# Reshaping a minibinder against a DUF222 domain-containing protein

The surface covered by this binder combined helices bearing charged and polar side chains with strands rich in valine, alanine and glycine, and the loops around them. It belonged to a DUF222 domain-containing protein from Actinomycetes, whose sequence here may represent a single domain.

Target sequence: MGEADLALAQQAMNSDDVAVQQAWRRLTATHADRLTGILDEHGWPAWGPEAAYAAWKIAQHADRQLDVQRRVLALIEDAAEPGVGAREIAMLRDRVLVNEGRDQIYGTQVAGVVDGKPVLWPCADPDGLAARRAGVGLPPPL

Starting binder, 78 residues: DDEDVKDLAELEDPEEIADRIEKRFKKGNLLIPKRILFAVDEDKMAKAIKILKKRGLKDKANRVANTVYGLDGGPFYR

Predicted structure:
Amino acid sequence: MGEADLALAQQAMNSDDVAVQQAWRRLTATHADRLTGILDEHGWPAWGPEAAYAAWKIAQHADRQLDVQRRVLALIEDAAEPGVGAREIAMLRDRVLVNEGRDQIYGTQVAGVVDGKPVLWPCADPDGLAARRAGVGLPPPL
Amino acid sequence: DDEDVKDLAELEDPEEIADRIEKRFKKGNLLIPKRILFAVDEDKMAKAIKILKKRGLKDKANRVANTVYGLDGGPFYR
Repeated sequence: MGEADLALAQQAMNSDDVAVQQAWRRLTATHADRLTGILDEHGWPAWGPEAAYAAWKIAQHADRQLDVQRRVLALIEDAAEPGVGAREIAMLRDRVLVNEGRDQIYGTQVAGVVDGKPVLWPCADPDGLAARRAGVGLPPPL
Repeated sequence: DDEDVKDLAELEDPEEIADRIEKRFKKGNLLIPKRILFAVDEDKMAKAIKILKKRGLKDKANRVANTVYGLDGGPFYR
């Protein structure tokens, strides 16, 4: 994802304009469709680190294409050298779980802000959360 | 529980969708499950969000919109 994608995401996050938010959703879907074509032809190839991160981020943002998210997750979990780290894999796992309506494992996915504080989508086993996060190189929970 | 919103996708009138969302938030439920919001027709949901904003519920409407459009996580997670 290039500089234009980041700018649109930032605009959509700060905007109350539904048209801008819909444009963001359609852009993420377009990128996921393009990624699907690459995966169909090559699987998860030996990306350079920048390309692997971009491909992971496309999957991370593909909220309406859960099959793409699941597919990328399976590929990077199975790859000897996926090009992304344990933090990225954990974030995508959590995103898949949230989109499946299940408790996330690492508490990486925020549902929103209420009274100035982040509110997480439901997360499994809060007593064990800090250890699980440490195991994938995430900071302690807030 | 989600009984107050589990049939949200079956509602035809965006005004009624907005009413259900507002009532749930007034009862103190902070979130609507992502799967429930995703099942609602996109045009009806956009209209319901606009109705909530017109009612002065901008922060609540934006929270719903962020979920619907894949922007949940915002500045805290990337």

All structures and binding outcomes described here came from computational prediction, not from measurement.

At the outset, binder Leu30 and Leu31 rested on the target's strands, Lys34 and Phe38 lay by target Asp63, and Glu42 paired with target Arg25. The binder's fifth helix and C-terminal loop supplied most of the other contacts. Each round was compared with the parent sequence, meaning the best design up to that point.

## Round 1: K53N

K53N, in the binder's fourth helix, was predicted to weaken binding. Lys53 had donated a hydrogen bond to the backbone of target Asp16, whereas asparagine hardly reached that residue. Binder Ile49 picked up packing against target Val18, but lysine's length and charge probably suited this acidic loop better.

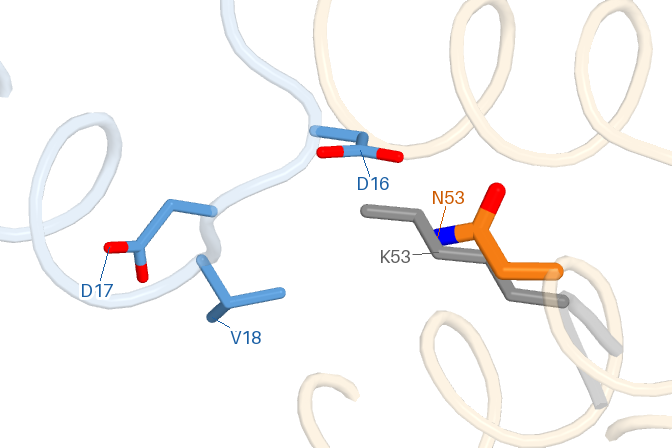
K53N beside target Asp16, Asp17 and Val18, with the old side chain gray, the new one orange and target residues blue. Here and below, any dashes link polar atoms that lie close in one sampled model; the text counts only contacts that most of the models share.

## Round 2: E42R

E42R, also in the fourth helix, ranked far worse. Glu42 had formed a salt bridge with target Arg25, and with arginine in its place the binder could not be positioned reliably. The likely cause was charge reversal, which would turn an attraction into a repulsion.

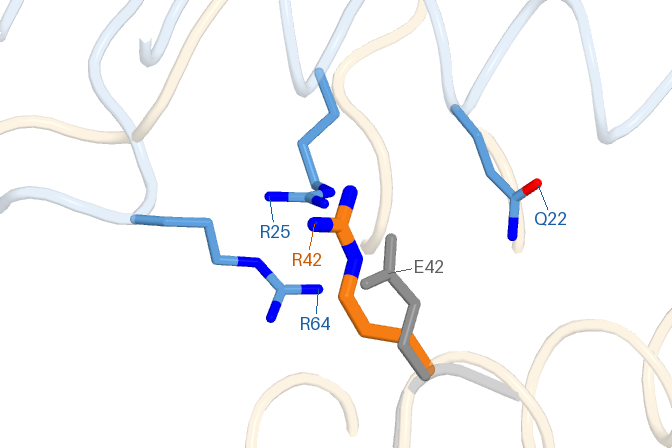
E42R laid onto the earlier pose, near target Gln22, Arg25 and Arg64.

## Round 3: Y77Q+R78H

Y77Q+R78H, at the tip of the binder's C-terminal loop, outperformed the parent sequence in silico. Tyr77 had packed against target Thr108 and Val110, while Gln77 only grazed target Gln60, Met91 and Gln109. Arg78 had brushed target Met91, and His78 found no lasting partner. These sparse contacts did not explain the gain, and neither substitution could yet be credited alone. Both were carried forward.

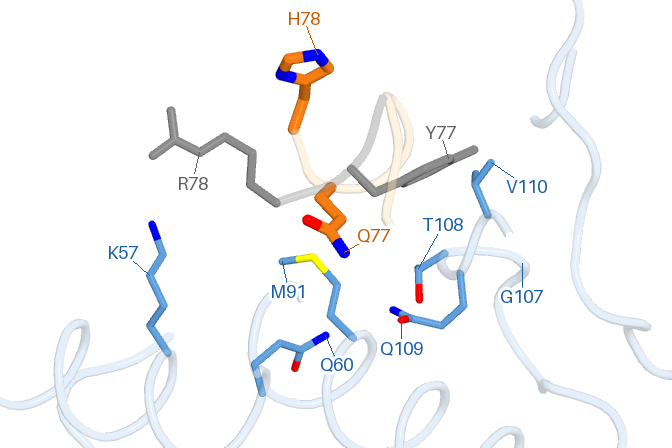
Y77Q+R78H among target Gln60, Met91, Thr108, Gln109 and Val110.

## Round 4: Q77Y

Q77Y, which restored the tyrosine while keeping His78, was expected to hurt binding. Glutamine's light contacts with target Gln60, Met91 and Gln109 disappeared, and the ring settled nowhere on the target, although binder His78 now packed against target Met91. With histidine next door, glutamine was therefore the preferred residue, and it stayed.

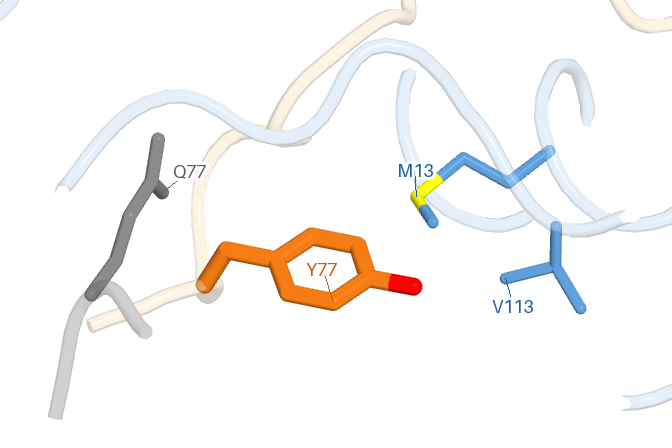
Q77Y near target Met13 and Val113, with the old binder laid onto the new pose.

## Round 5: F38W

F38W, in the binder's third helix, underperformed in silico. Phe38 had lain against target Asp63 and Arg64. Tryptophan kept both and extended to target Asn99, while the backbone of binder Gly70 gained a hydrogen bond to target Trp24. The added contacts offered no explanation for the decline, though the larger ring may have fitted this polar site less comfortably.

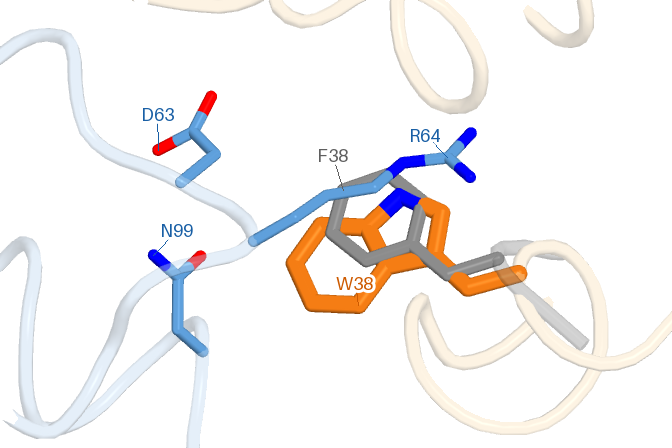
F38W against target Asp63, Arg64 and Asn99.

## Round 6: A46N+G73W

A46N+G73W, spanning the fourth helix and the C-terminal loop, was expected to reduce affinity sharply. Asn46 kept alanine's packing on target Val18 and added a hydrogen bond to target Gln22. Trp73 packed on target Gly112 and Val113, but the backbone-to-backbone hydrogen bond from Gly73 to target Val110 was gone. Glycine can adopt conformations that bulky residues resist, so it may have been needed for that bond, although the two substitutions were not separated.

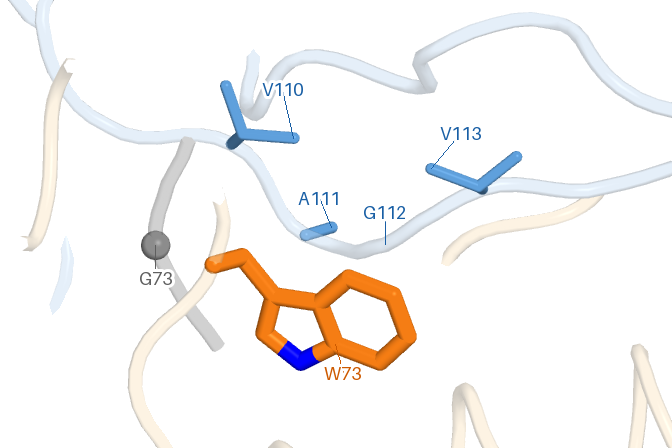
G73W alongside target Val110, Ala111, Gly112 and Val113.

## Round 7: G74L

G74L, one step further along the loop, ranked worse. Gly74 had made only glancing contact with target Val110. Leucine packed against target Met13, Trp24 and His61, and binder Lys50 reached target Val18. The new packing looked reasonable, so the cost may have lain in restricting a flexible stretch of backbone.

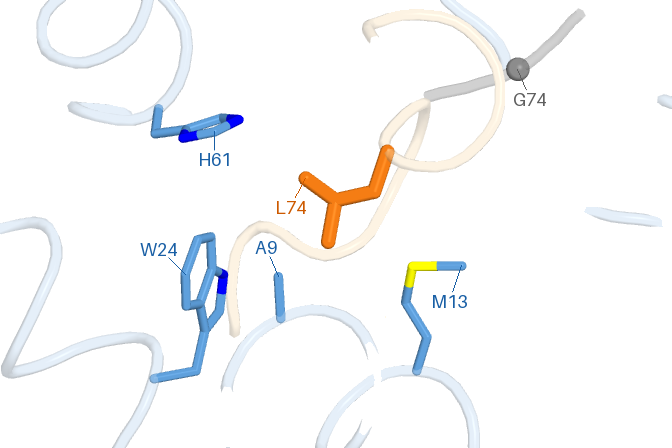
G74L near target Met13, Trp24 and His61, with the old binder laid onto the new pose.

## Round 8: F38I+H78R

F38I+H78R, in the third helix and at the C terminus, was predicted to weaken binding substantially. Ile38 packed on target Arg64 and hydrogen-bonded to it through its backbone, but lacked phenylalanine's packing on target Asp63. Arg78 just skimmed target Arg87, where histidine had held no stable contact. Binder Glu42 also lost a hydrogen bond to target Gln22. Poorer coverage by the branched isoleucine, or a positive charge near target Arg87, could each have contributed.

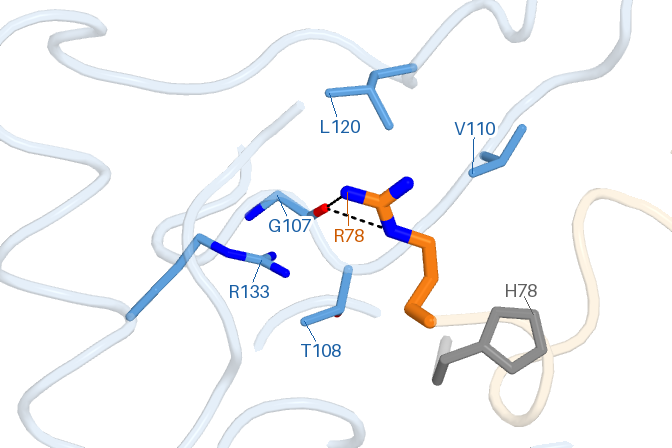
H78R near target Thr108, Val110 and Arg133, with the old binder laid onto the new pose.

## Round 9: I49W

I49W, in the fourth helix, underperformed the parent sequence by a wide margin in silico. Ile49 had no persistent contact with the target, yet the tryptophan variant yielded no trustworthy binding arrangement. The ring may have disturbed the binder's own packing or crowded the interface edge, but no contacts were available to settle the question.

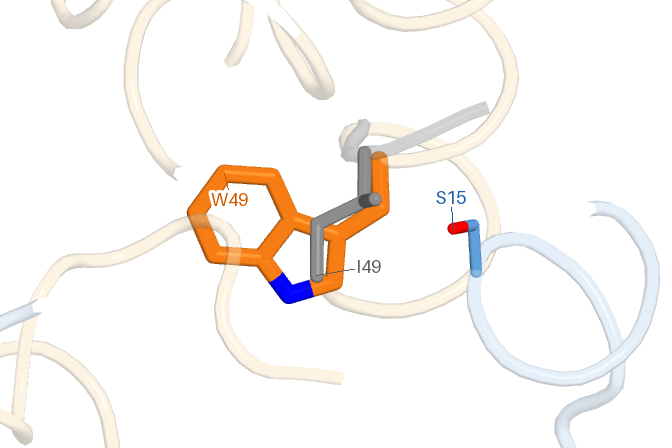
I49W laid onto the earlier pose, near target Ser15.

## Round 10: R63I

R63I, in the binder's fifth helix, was expected to enhance affinity. Arg63 had only skirted target Ala111, Gly112, Val114 and Val119, whereas isoleucine packed against Ala111 and both valines. A compact hydrophobic side chain plausibly suited this nonpolar strand surface better than a long, charged one.

The binder also shifted. Its Asn66 gained a hydrogen bond to the backbone of target Ala111, and its Asp59 and Lys58 packed on target Val114 and Asp16, respectively. Binder Asp72 moved away from the like charge of target Asp63 but lost its hydrogen bond to target Trp121. Ile63 joined the parent sequence.

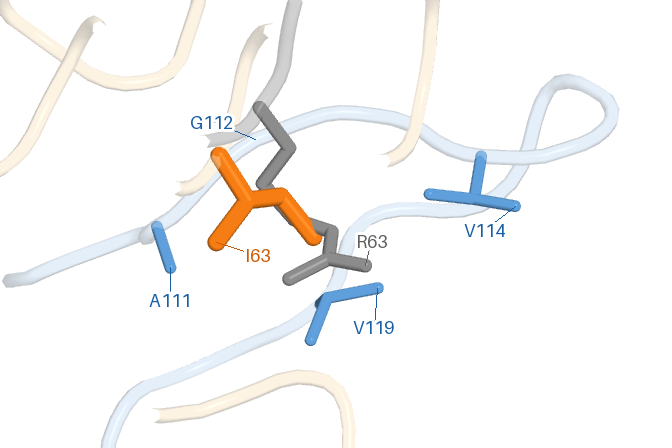
R63I against target Ala111, Gly112, Val114 and Val119.

## Round 11: G70W

G70W, just beyond the fifth helix, ranked much worse. Gly70 had sat lightly among target Trp24, His61, Asp63 and Arg95. Tryptophan packed against the last three and hydrogen-bonded to Asp63. However, binder Asp72 lost its salt bridge with target Arg95, and binder Leu31 and Lys58 lost packing on target Pro122 and Asp16. The ring probably made room for itself at the expense of established interactions.

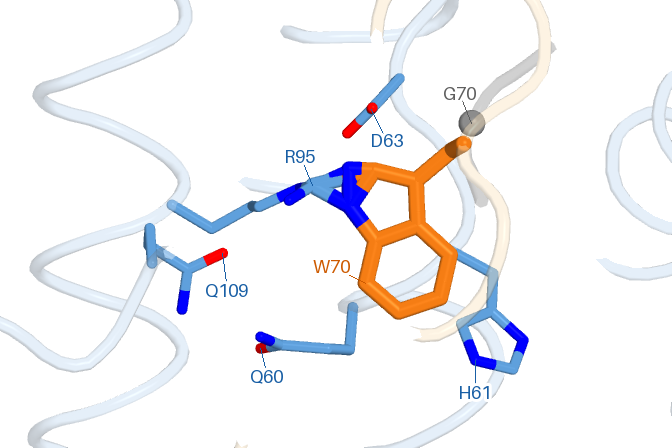
G70W among target His61, Asp63 and Arg95.

## Round 12: F38R+G73Y

F38R+G73Y, in the third helix and the C-terminal loop, was expected to hurt binding. Arg38 replaced phenylalanine's packing on target Asp63 with a salt bridge and hydrogen-bonded to target Asn99, but lay against the like-charged target Arg64. Binder Lys34 meanwhile lost its own salt bridge to Asp63. Tyr73 behaved as tryptophan had, packing on target Gly112 and Val113 without glycine's backbone bond to target Val110. Either substitution could have been responsible.

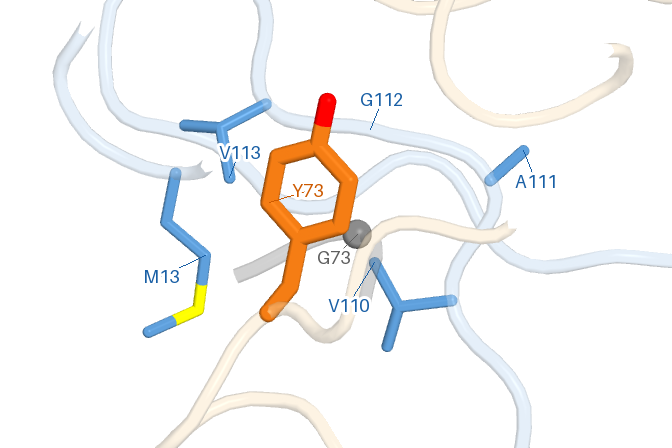
G73Y near target Met13, Val110, Gly112 and Val113.

## Round 13: V5D

V5D, near the binder's N terminus, underperformed in silico. Neither valine nor aspartate engaged the target consistently. Elsewhere, binder Lys34 lost its salt bridge with target Asp63, binder Asp72 drew close to that same acid, and binder Phe76 left target Pro118. Any effect was presumably indirect, perhaps from adding charge to an already acidic terminus.

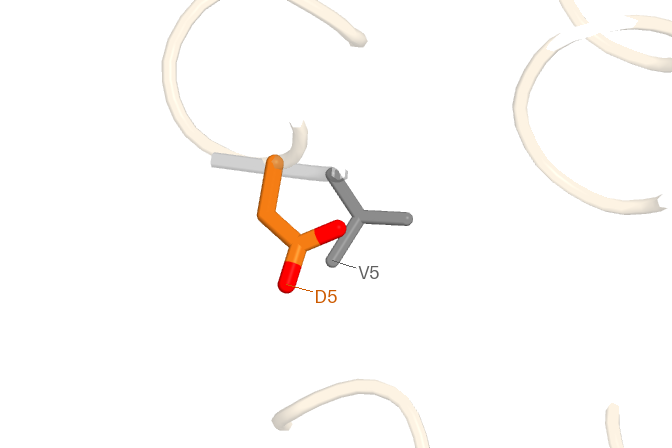
V5D, with no target residue close enough to be drawn.

## Round 14: F76M

F76M, in the C-terminal loop, was predicted to strengthen binding. Phe76 had packed on target Val113, Pro118 and Leu142, while methionine lay against target Met91. Binder Ile63 and Leu71 gained packing on target Gly112 and Met13, and binder Asp59 hydrogen-bonded to the backbone of target Asp115. Losses included the salt bridge from binder Lys34 to target Asp63 and the packing of binder Tyr69 on target Val18. The flexible methionine may have let the tail settle in a more favorable place, and it was retained.

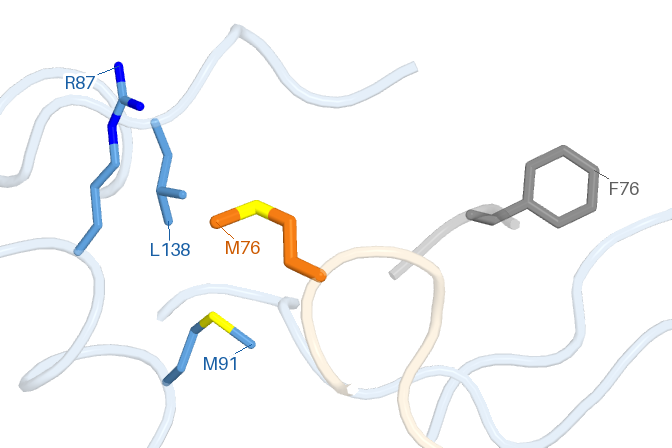
F76M near target Arg87, Met91 and Leu138, with the old binder laid onto the new pose.

## Round 15: Q77Y

Q77Y, now tested beside Met76, ranked worse. In this parent sequence, Gln77 hydrogen-bonded to target Gln60, His61 and Gln109 and packed against target Arg95. Tyrosine kept none of these contacts, and binder His78 lost its hold on target Met13 and His61. Glutamine's slender amide, able both to donate and to accept hydrogen bonds, appeared to suit this polar site better than a ring.

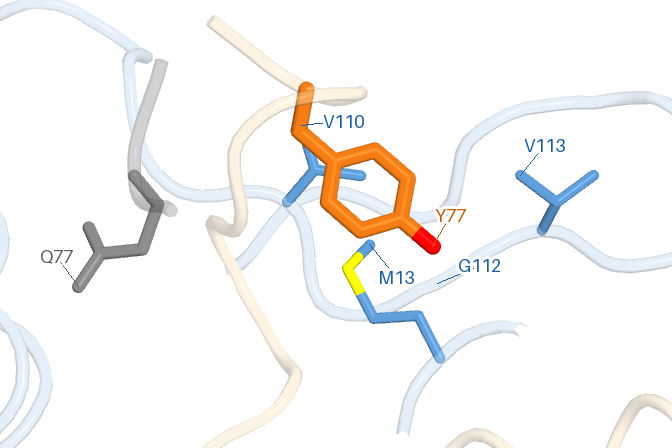
Q77Y near target Met13, Val110, Gly112 and Val113, with the old binder laid onto the new pose.

## Round 16: F38W+M76F

F38W+M76F, in the third helix and the tail, was expected to reduce affinity. Trp38 again added target Asn99 to the packing on Asp63 and Arg64, but lacked the backbone hydrogen bond that Phe38 now made to Arg64. Phe76 abandoned target Met91 for Pro118, and binder Ile63 and Thr67 lost packing on target Gly112 and Trp121. The result agreed with the earlier single comparisons at both positions, without showing which mattered more.

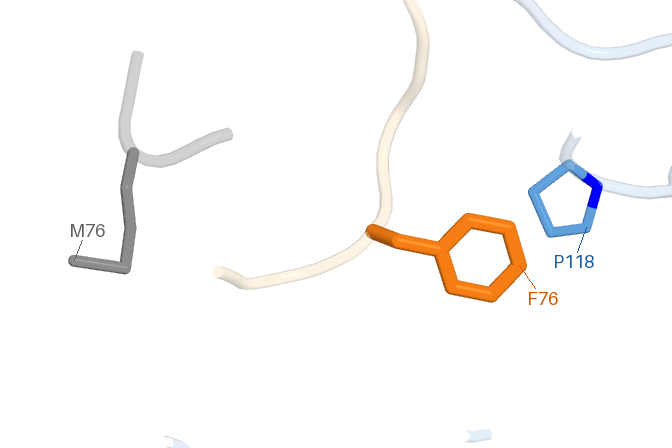
M76F beside target Pro118, with the old binder laid onto the new pose.

## Round 17: P75L

P75L, in the C-terminal loop, was predicted to weaken binding. Pro75 had no regular partner on the target, while leucine packed on target Met13. In exchange, binder Leu71 lost Met13, binder Met76 left target Met91, and binder Gln77 lost its hydrogen bond to the backbone of target Gln60. Proline's rigid ring had probably helped to position its neighbors.

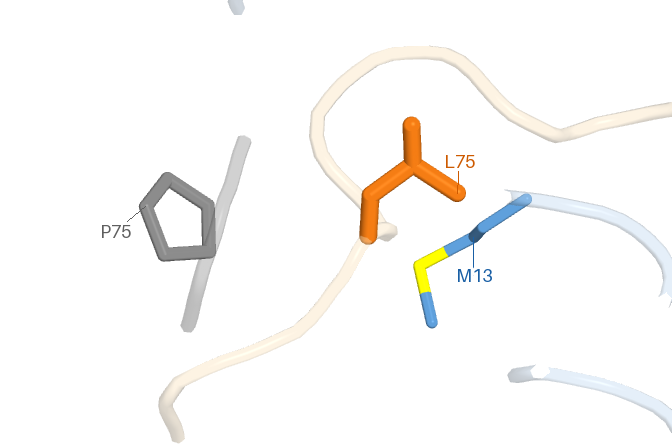
P75L beside target Met13, with the old binder laid onto the new pose.

## The resulting design

The best design came from round 14 and carried R63I+F76M+Y77Q+R78H. It ranked far better than the starting binder, and its interface was predicted with confidence.

Final sequence: DDEDVKDLAELEDPEEIADRIEKRFKKGNLLIPKRILFAVDEDKMAKAIKILKKRGLKDKANIVANTVYGLDGGPMQH

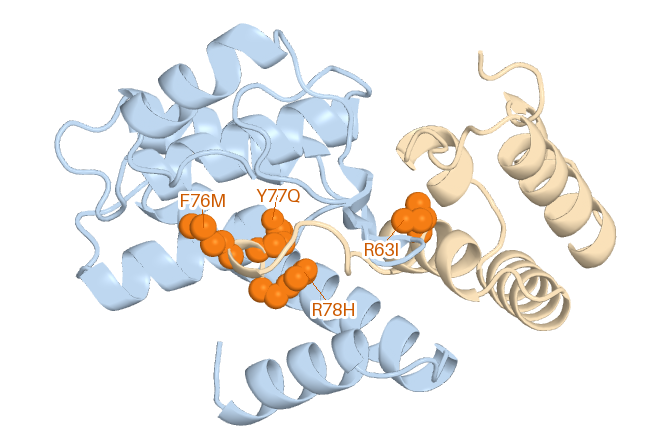
The whole final complex, with the target pale blue, the binder pale orange and side chains differing from the start as orange spheres.

## What this target wants from a binder

The predictions favored hydrophobic packing on the target's strands, with isoleucine at binder position 63 covering target Ala111, Gly112, Val114 and Val119. Binder Leu30 and Leu31 extended that packing over target Val114, Trp121 and Pro122, and binder Leu71 lay against target Ala12, Met13 and Trp24, although these leucines were never varied.

Around the polar helices and loops, the models favored matched charges: binder Glu42 facing target Arg25 and Arg26, binder Lys53 and Lys58 facing target Asp16, and binder Asp72 facing target Arg95. Phenylalanine remained the preferred residue at binder position 38, over target Asp63 and Arg64.

In the tail, the favored arrangement kept glycines at 70, 73 and 74 and proline at 75, with Gly73 bonded to the backbone of target Val110. Methionine at 76 met target Met91, and glutamine at 77 hydrogen-bonded with target Gln60, His61 and Gln109. His78 reached target Lys57 and His61, though its contribution was never isolated.

The predictions argued against reversing the charge at binder position 42, shortening Lys53, placing tryptophan at 38 or 49, adding an acid at 5, and putting bulky residues in place of the tail's glycines or proline. Larger side chains repeatedly made new contacts and still ranked worse, sometimes while displacing interactions that the binder already had.